A lone lysine stands out among the aspartates and glutamates of the binding site on this target, a Rad60/SUMO-like domain-containing protein from Pentapetalae. The binder is an antibody Fv. All structures and binding effects here are computed predictions, not measurements.

Target sequence: MVRAVEESVRKDLDAALQSSPKSVAKEPVEPPPSDREKLVISIQDKDGLKQFRVYMDDKFERLFKMYADRIKVDTKNLVFCFDGDKINPAATPNSLEMEENDIIEVHVKST

Starting design: VH: EVKLVESEGGLVQPGSSMKFSCTASGFKFSVRGMAWVRQVPGKGLEWVANISRNGDDTDYLDSLKSRFIISRDNAKNILYLQMSSLKSEDTATYYCARILTRPTFQYWGQGTTLTVSS VL: DIVMTQSQKFMSTSVGDRVSVTCKASQNVYAYFAWYQQKPGQSPKALIYSVTTRFSGVPDRFTGSGSGTDFTLTINNVQSEDLAYFCQQTKTLPSTFGGGTKLEIK

Computed backbone of the complex, before any changes:
Amino acid sequence: MVRAVEESVRKDLDAALQSSPKSVAKEPVEPPPSDREKLVISIQDKDGLKQFRVYMDDKFERLFKMYADRIKVDTKNLVFCFDGDKINPAATPNSLEMEENDIIEVHVKST
Amino acid sequence: EVKLVESEGGLVQPGSSMKFSCTASGFKFSVRGMAWVRQVPGKGLEWVANISRNGDDTDYLDSLKSRFIISRDNAKNILYLQMSSLKSEDTATYYCARILTRPTFQYWGQGTTLTVSS
Amino acid sequence: DIVMTQSQKFMSTSVGDRVSVTCKASQNVYAYFAWYQQKPGQSPKALIYSVTTRFSGVPDRFTGSGSGTDFTLTINNVQSEDLAYFCQQTKTLPSTFGGGTKLEIK
């Protein structure tokens, strides 16, 4: 009877405040499986810009492997930087507070 | 809305010092690299300096590094440029800029004009 | 230092035209390259980075192309407010800009 409860809450604007569940734009209950938050990150290399859609909580090592596979290079030959600093592969987009379309620079070590 | 506002410029004598500030709003300042770029009359655009989000890593145009210091206050959302021993060649419009990726500038302030003249 | 050369300082054009602004680098800058626009009395505005990628909000009448040492900004449907364009190499410090190309709108 979730529908009846929702209707009651909407009609009681002053009592709707138990909607203090998180700032859910709206939701729940055990709604469809929640999607982990994703973002598009761009990797800039000497040939241009390549975009990847990744989870905010995934380690960068996964992104770096996806990139390396796409350009057919071993990840050990690549250096990835954000804001001038090497990225720890165990870090995540969340831990660097990255935003949509932020850019990672990549450099090839030898060749 | 990203907004970068430089402090008021001025007319100064050669040998003087001056400090510009740039107040940032509309984004999380503490996670973004920043820069100063100047537009020199007759010469066009010239990169001056970059600073990393936490202030630990700076780069300067070699000819300026002995006289210019870039710094930031992340608590106040302010970027600074301290300029000393000013010369007539430093006459320019100075822009505060937010770095997209070093050294590409995504957002620019309105500019502030320094005139160094006797 | 890498010298960026925009050989045409002025180009005459009319509203609605298609123009190409060129920029040459003194050495290979690969795709580490950007374009900026500057209107009279305004600060520069970011147009294109990584040779071909438009910044958010930039209309698709602006198209970047080229690689290595030779780069072109193509502007379709020139408007009366289109004025000056500057190229930039972002490969090495010091990052350097072209001298600019100003459109003279008839």
């Amino acid at each position: 009877m979730v529908r009846a409860v929702e209707e009651s809450v909407r009609k009681d604007l002053d009592a709707a405040l138990q909607s203090s569940p998180k700032s859910v734009a709206k939701e729940p209950v055990e709604p469809p499986p929640s999607d982990r938050e994703k973002l598009v990150i761009s990797i800039q290399d000497k040939d241009g810009l390549k975009q990847f859609r990744v989870y905010m909580d995934d380690k960068f090592e996964r992104l770096f492997k996806m990139y390396a596979d796409r350009i057919k290079v071993d990840t050990k030959n690549l250096v990835f930087c954000f804001d001038g600093d090497k990225i720890n592969p165990a870090a995540t987009p969340n831990s660097l507070e990255m935003e949509e379309n932020d850019i990672i620079e990549v450099h090839v070590k030898s060749t | 809305e990203v907004k970068l506002v430089e402090s008021e410029g001025g007319l100064v004598q050669p040998g003087s010092s001056m400090k510009f500030s740039c107040t940032a709003s509309g984004f999380k300042f503490s996670v973004r690299g920043m820069a100063w770029v100047r537009q020199v009359p007759g010469k066009g655009l010239e990169w001056v300096a970059n600073i990393s989000r936490n202030g630990d890593d700076t780069d300067y145009l070699d000819s300026l590094k002995s006289r210019f210091i870039i710094s930031r206050d992340n608590a106040k959302n302010i970027l600074y440029l301290q300029m000393s021993s000013l010369k007539s060649e430093d006459t320019a419009t100075y822009y505060c800029a937010r770095i997209l990726t070093r050294p590409t500038f995504q957002y620019w302030g309105q500019g502030t004009t320094l005139t160094v003249s006797s | 230092d890498i010298v960026m050369t925009q050989s045409q300082k002025f180009m005459s054009t009319s509203v609605g035209d298609r123009v190409s602004v060129t920029c040459k680098a003194s050495q290979n800058v690969y795709a580490y390259f950007a374009w900026y626009q500057q209107k009279p009395g305004q600060s520069p505005k970011a147009l294109i980075y990584s040779v071909t990628t438009r910044f958010s909000g930039v209309p698709d009448r602006f198209t970047g192309s080229g690689s290595g040492t030779d780069f072109t900004l193509t502007i379709n449907n020139v408007q009366s407010e289109d004025l000056a364009y500057f190229c930039q190499q972002t490969k090495t410090l010091p990052s350097t800009f072209g001298g600019g190309t100003k459109l003279e709108i008839k």

Numbering is sequential along each chain, with no antibody scheme applied. Binder residues are marked VH or VL, and unmarked residues are the target's. Each candidate is built on the incumbent, the best design so far.

The first candidate is VH R32G with VL S50N. Predicted outcome: a large loss of affinity. VH Arg32, in CDR-H1, forms salt bridges with Glu99 and Asp102, while VL Ser50, in CDR-L2, hydrogen-bonds to the Leu49 backbone. Glycine cannot pair with those acids, a plausible cost, but the variant has no reliable pose to check.

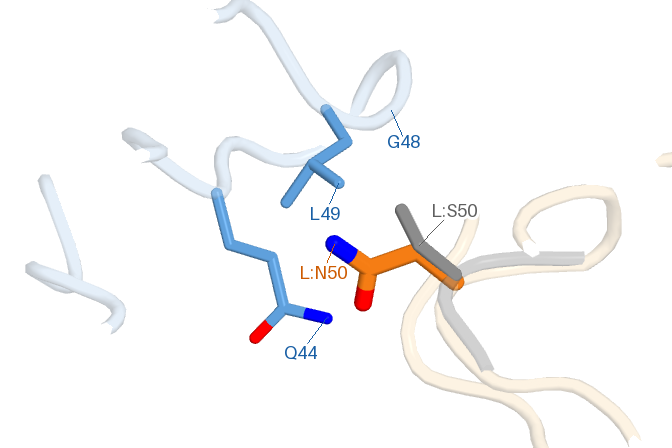
VL S50N, laid onto the incumbent's pose, with the old side chain gray, the new one orange and target Gln44, Gly48 and Leu49 blue. Throughout, dashed lines are the polar contacts of just the one model drawn; the text follows the consensus of the predictions, so the two can differ.

Here's what VH R53L with VL A31N/S50I does: it sharply lowers predicted affinity. VH Arg53, in CDR-H2, lies against Phe82 and hydrogen-bonds to Asp83 and the Leu96 backbone. VL Ala31, in CDR-L1, pairs backbone to backbone with Lys46. Leucine has no polar tip and both VL side chains grow, so lost bonds and crowding are possible, though the new pose is uncertain.

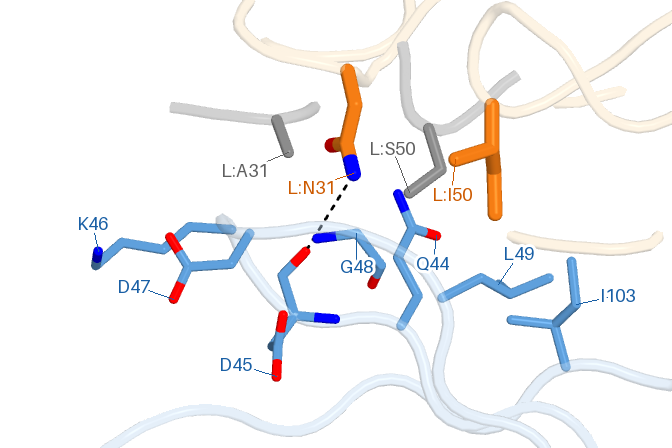
VL A31N/S50I beside the target stretch from Gln44 to Leu49.

Introduce VH S30K/N54K and you get an improvement in predicted binding, so both substitutions carry forward. Neither original residue has a steady contact. VH Lys30 only grazes Glu97, and VH Lys54 finds no lasting partner. My inference is that extra positive charge suits this acidic surface even at a distance.

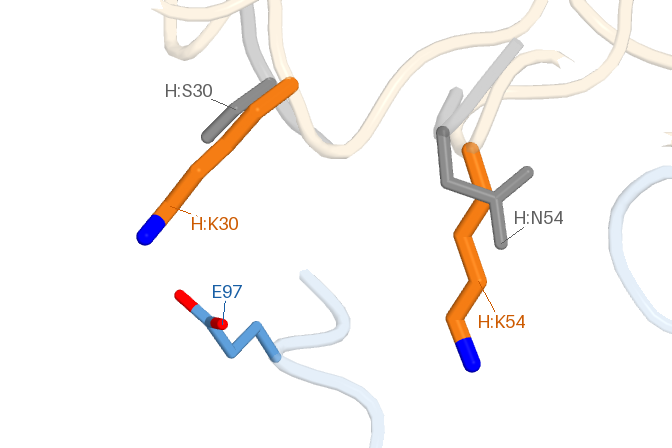
VH S30K/N54K, shown with target Glu97.

The computed affinity of VH R32K/S52Y with VL S50Y comes out far behind the new incumbent's. VH Ser52 sits just within reach of Asp83, and VL Ser50 rests against Leu49. Tyrosines may be too large for these spots, but no dependable pose emerges to confirm that.

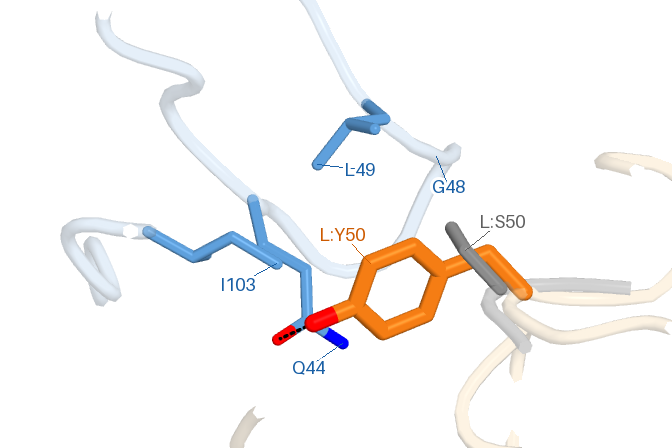
VL S50Y among target Gln44, Gly48, Leu49 and Ile103.

The binder with VH R53K/T101S and VL Y30R is predicted to underperform the incumbent badly. The pose shifts, and VH Lys53 pairs with Asp85, giving up arginine's contacts with Phe82, Asp83 and Leu96. In CDR-H3, VH Ser101 still touches Ile103 but lacks threonine's hydrogen bond to Glu105. VL Arg30 puts a positive charge beside Lys46, where tyrosine simply packs. Any of these could hurt.

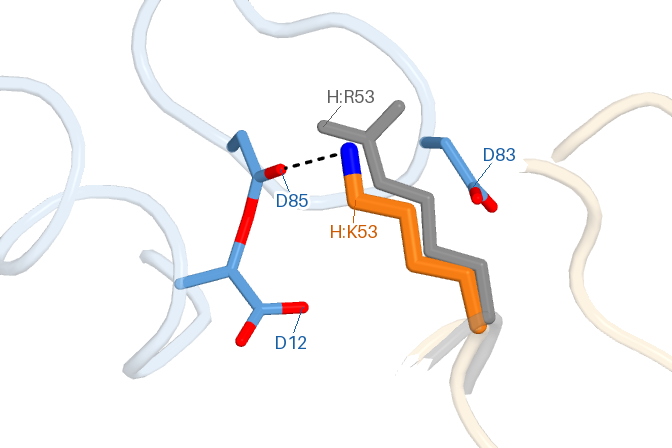
VH R53K with target Asp12, Asp83 and Asp85, the old binder laid onto the new pose.

Next is VH R32K/T104Y. Predicted outcome: a gain of affinity, making this the incumbent. VH Lys32 keeps the bridges to Glu99 and Asp102, and VH Tyr104 hydrogen-bonds to Gln44, whereas threonine has no steady contact. VH Arg53 also gains a salt bridge to Asp83, and VL Ser50 a hydrogen bond to Gln44. Tyrosine's reach is an attractive explanation, although neither substitution is tested alone.

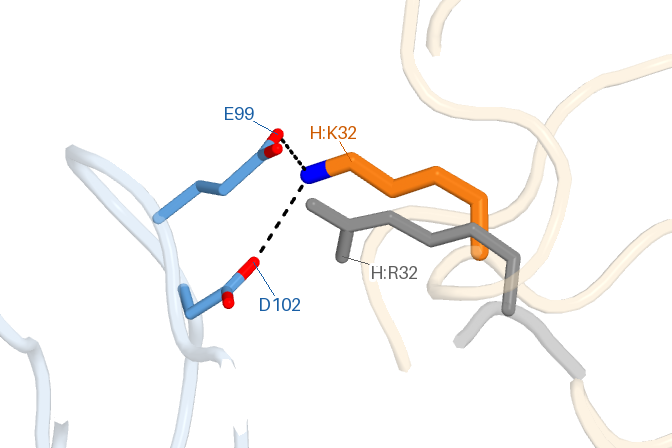
VH R32K facing target Glu99 and Asp102.

What VH R53E/L100S with VL Y30Q does is lower modelled affinity steeply. It reverses a charge next to Asp83, removes the leucine lying against Ile103 and takes the aromatic ring away from Lys46. Repulsion and lost packing are reasonable suspects, but the variant cannot be placed with confidence.

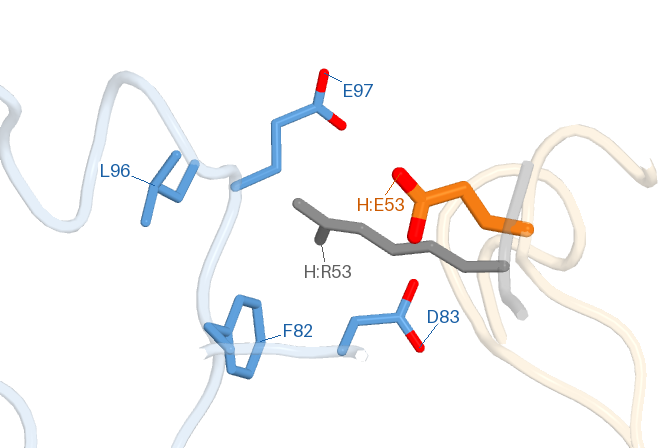
VH R53E, laid onto the incumbent's pose, with target Phe82, Asp83, Leu96 and Glu97.

Make VH K32R/T101V and the result is a large decline in predicted binding. VH Arg32 retains both salt bridges. VH Val101 packs against Ile103 and Glu105, but offers the carboxylate a methyl where threonine offers a hydrogen-bonding hydroxyl. Covering a charge with a nonpolar group is probably costly, though the arginine may contribute.

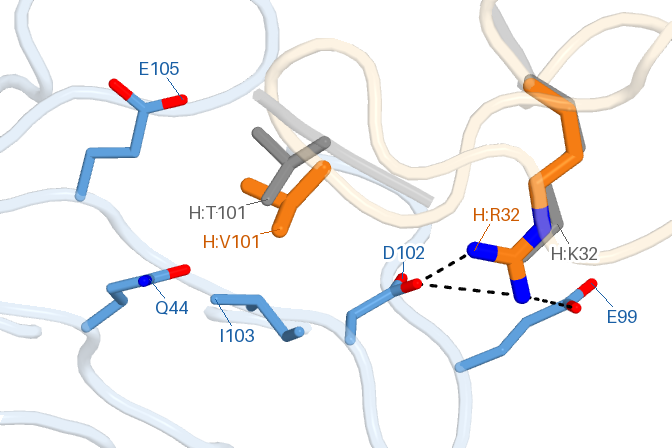
VH K32R/T101V with target Glu99, Asp102, Ile103 and Glu105.

Set against the incumbent, VH V31Y/L100M with VL Y49W comes out far behind in predicted affinity. VH Tyr31 still meets Glu97, VH Met100 still meets Ile103, and the framework residue VL Trp49 adds Ser42 to its contacts with Leu49 and Ile103. Some hydrogen bonds appear elsewhere, but VH Lys32 loses its bridge to Glu99, and VH Arg53 loses its Asp83 bridge and Leu96 bond. The added bulk seems to disturb more valuable interactions than it creates.

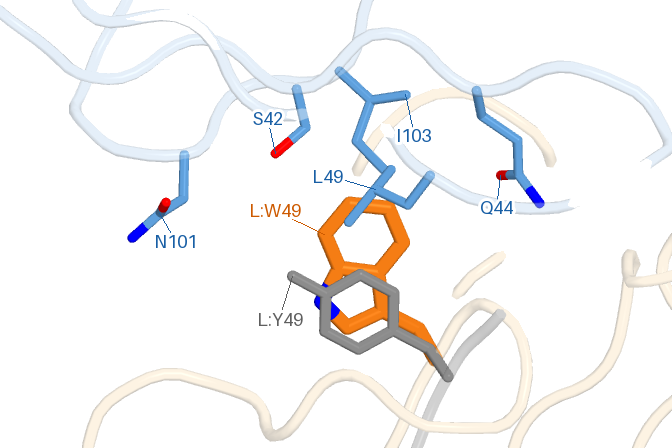
VL Y49W near target Ser42, Leu49 and Ile103.

The binder with VH S52G and VL A31V is expected to underperform the incumbent. VH Gly52 grazes Asp83 much as serine does. VL Val31 presses against Lys46 and Asp47 without alanine's backbone bond to Lys46, and the backbone of VH Arg102 loses its bond to Glu105. A branched side chain may hold the target loop too far away.

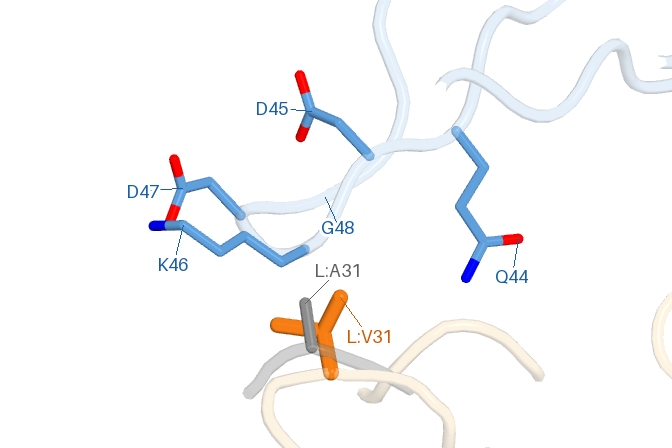
VL A31V beside target Lys46 and Asp47.

For VH G33Q/T101V with VL T90V, the predicted outcome is a large loss of affinity. VH Gln33 hydrogen-bonds to Asp83, which glycine hardly reaches, while VL position 90, in CDR-L3, has no steady contact either way. VH Val101 again sets a nonpolar group against Glu105, a recurring suspect. The VH Arg102 backbone bond and the VL Ser50 bond to Gln44 also disappear.

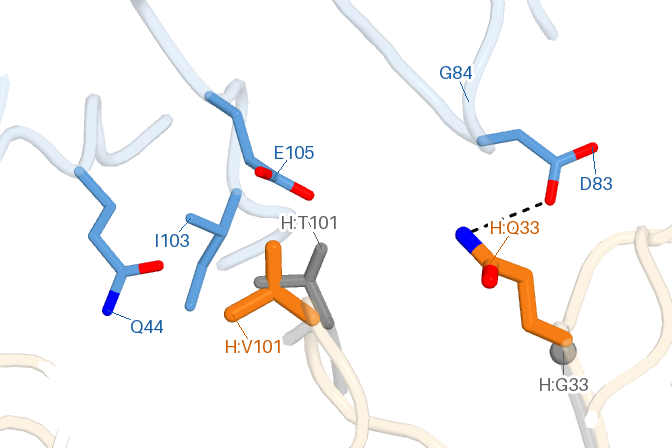
VH G33Q/T101V with target Asp83, Ile103 and Glu105.

Here's the effect of VH L100P with VL Y32H: it greatly lowers computed affinity. VL Tyr32 lies along Gln44, Asp45 and Lys46 and hydrogen-bonds to the Lys46 backbone. Histidine may be too short for that job, and proline could distort CDR-H3 where it meets Ile103. Without a trustworthy pose, both remain guesses.

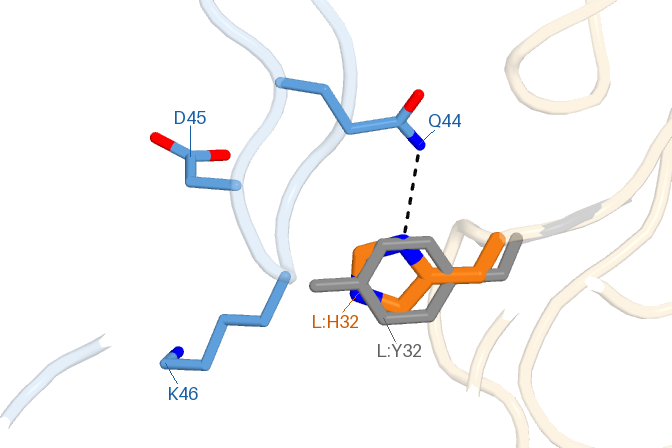
VL Y32H against target Gln44, Asp45 and Lys46.

Introduce VL Y32R/Y49L and you get a decline in predicted binding. VL Arg32 leaves the Lys46 loop for a salt bridge with Glu105 and a bond to the Val106 backbone, while VH Arg102 loses its hold on Glu105. The new arginine appears merely to take over an existing partner. VL Leu49 keeps the contact with target Leu49 but misses Ile103.

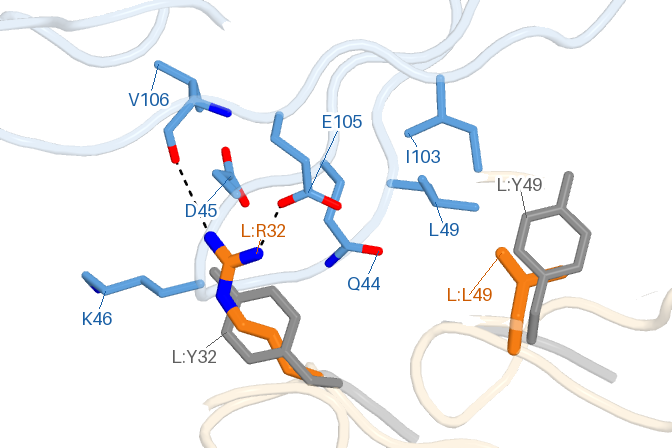
VL Y32R/Y49L with target Lys46, Leu49, Ile103, Glu105 and Val106.

The modelled affinity of VH K32R with VL Y32D falls far behind the incumbent's, and no convincing pose is found. Arginine at VH position 32 bridges Glu99 and Asp102 in earlier designs, so I lean toward blaming the aspartate, which removes the ring and brings negative charge near Asp45.

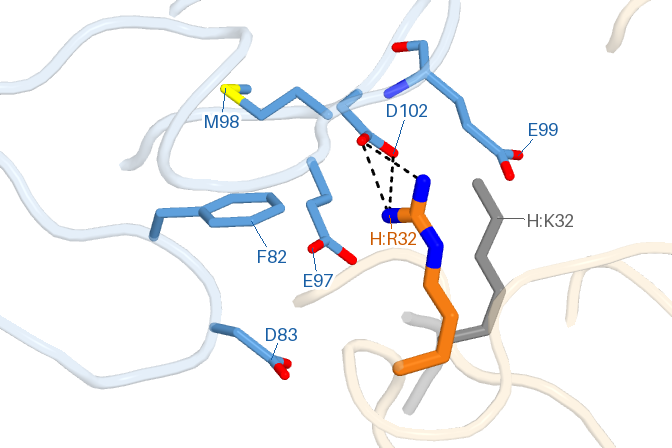
VH K32R near target Asp83, Glu97, Glu99 and Asp102.

The binder with VH S52R and VL A31L is predicted to trail the incumbent by a wide margin. VH Arg52 goes beyond serine's light touch, bonding to the Asp83 backbone and packing against Asp83 and Gly84. VL Leu31, like valine before it, keeps Asp47 but loses the backbone pairing with Lys46, and the VH Arg102 backbone bond goes too. This again suggests little room at VL position 31.

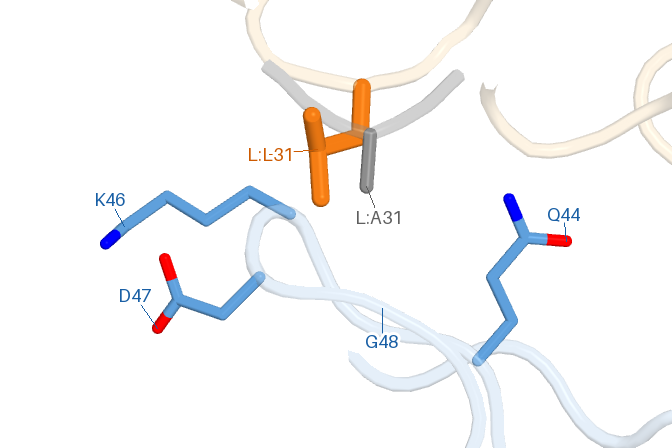
VL A31L beside target Lys46, Asp47 and Gly48.

Now take VH T101G/P103I with VL T53S. Predicted outcome: a gain of affinity, and all three substitutions carry forward. VH Gly101 only brushes Ile103 and Glu105, VL Ser53 loosens threonine's contact with Leu49, and VH Ile103, like the proline, has no steady contact. VH Tyr104 gains packing against Gln44. The contacts do not explain the gain well, though CDR-H3 may settle more comfortably. The Glu105 hydrogen bonds from VH Thr101 and the VH Arg102 backbone both vanish, so neither looks essential.

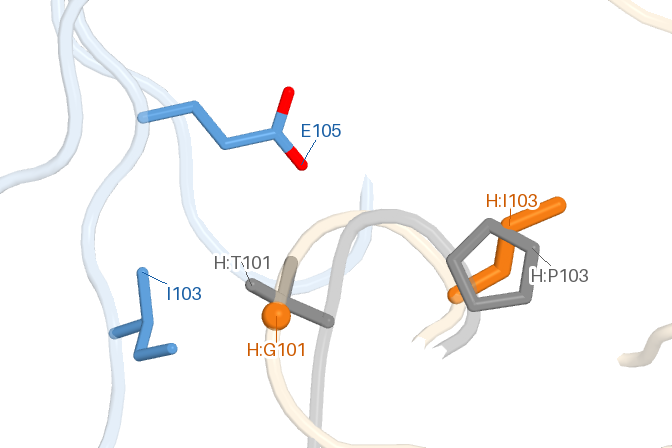
VH T101G/P103I with target Ile103 and Glu105.

Here's what VH K28Q with VL Y30E/T52S does: it leaves predicted affinity about unchanged, so the incumbent stays. VH Gln28 trades a salt bridge with Glu97 for a hydrogen bond to Glu99, and VH Lys30 picks up the bridge, perhaps compensating. VL Glu30 packs against Lys46 as tyrosine does, VL Ser52 drops a faint contact with Met1, and VL Tyr32 loses its Asp45 contact and Lys46 bond.

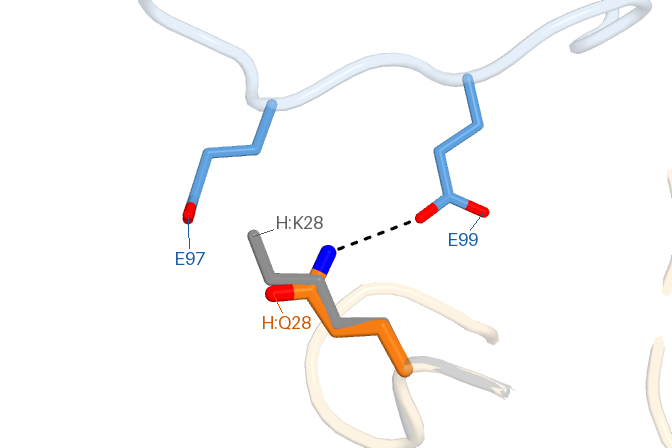
VH K28Q with target Glu97 and Glu99.

The best design overall carries VH S30K/R32K/N54K/T101G/P103I/T104Y and VL T53S. It is predicted to bind far better than the starting design, with a confidently modelled interface.

Final design: VH: EVKLVESEGGLVQPGSSMKFSCTASGFKFKVKGMAWVRQVPGKGLEWVANISRKGDDTDYLDSLKSRFIISRDNAKNILYLQMSSLKSEDTATYYCARILGRIYFQYWGQGTTLTVSS VL: DIVMTQSQKFMSTSVGDRVSVTCKASQNVYAYFAWYQQKPGQSPKALIYSVTSRFSGVPDRFTGSGSGTDFTLTINNVQSEDLAYFCQQTKTLPSTFGGGTKLEIK

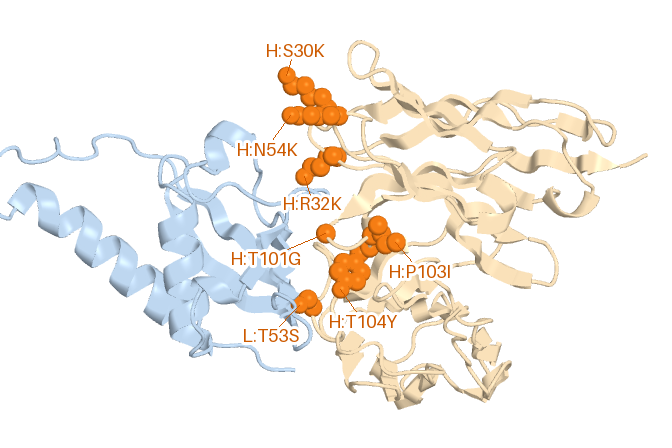
The final complex, with the target pale blue, the binder pale orange and side chains that differ from the start as orange spheres.

Since every candidate combines substitutions, the preferences at single positions are inferences. The predictions favor positive charge facing the acidic loops: VH Lys28 at Glu97, VH Lys32 at Glu99 and Asp102, and VH Arg53 at Phe82 and Asp83. On the strands, they favor VH Arg102 paired with Glu105, VH Leu100 and VL Tyr49 covering Ile103, and VH Tyr104 reaching Gln44. At the Lys46 loop, they favor a small VL Ala31 for backbone pairing, next to an aromatic VL Tyr32.

The predictions disfavor replacing VH Arg53 or VL Tyr32, stripping the charge from VH position 32, and enlarging VL Ala31, VL Ser50 or VH Ser52. At VH position 101, glycine and threonine are acceptable, while valine and serine appear only in losing candidates. Added contacts tend not to help predicted binding when they displace the salt bridges or the Lys46 backbone pairing already in place.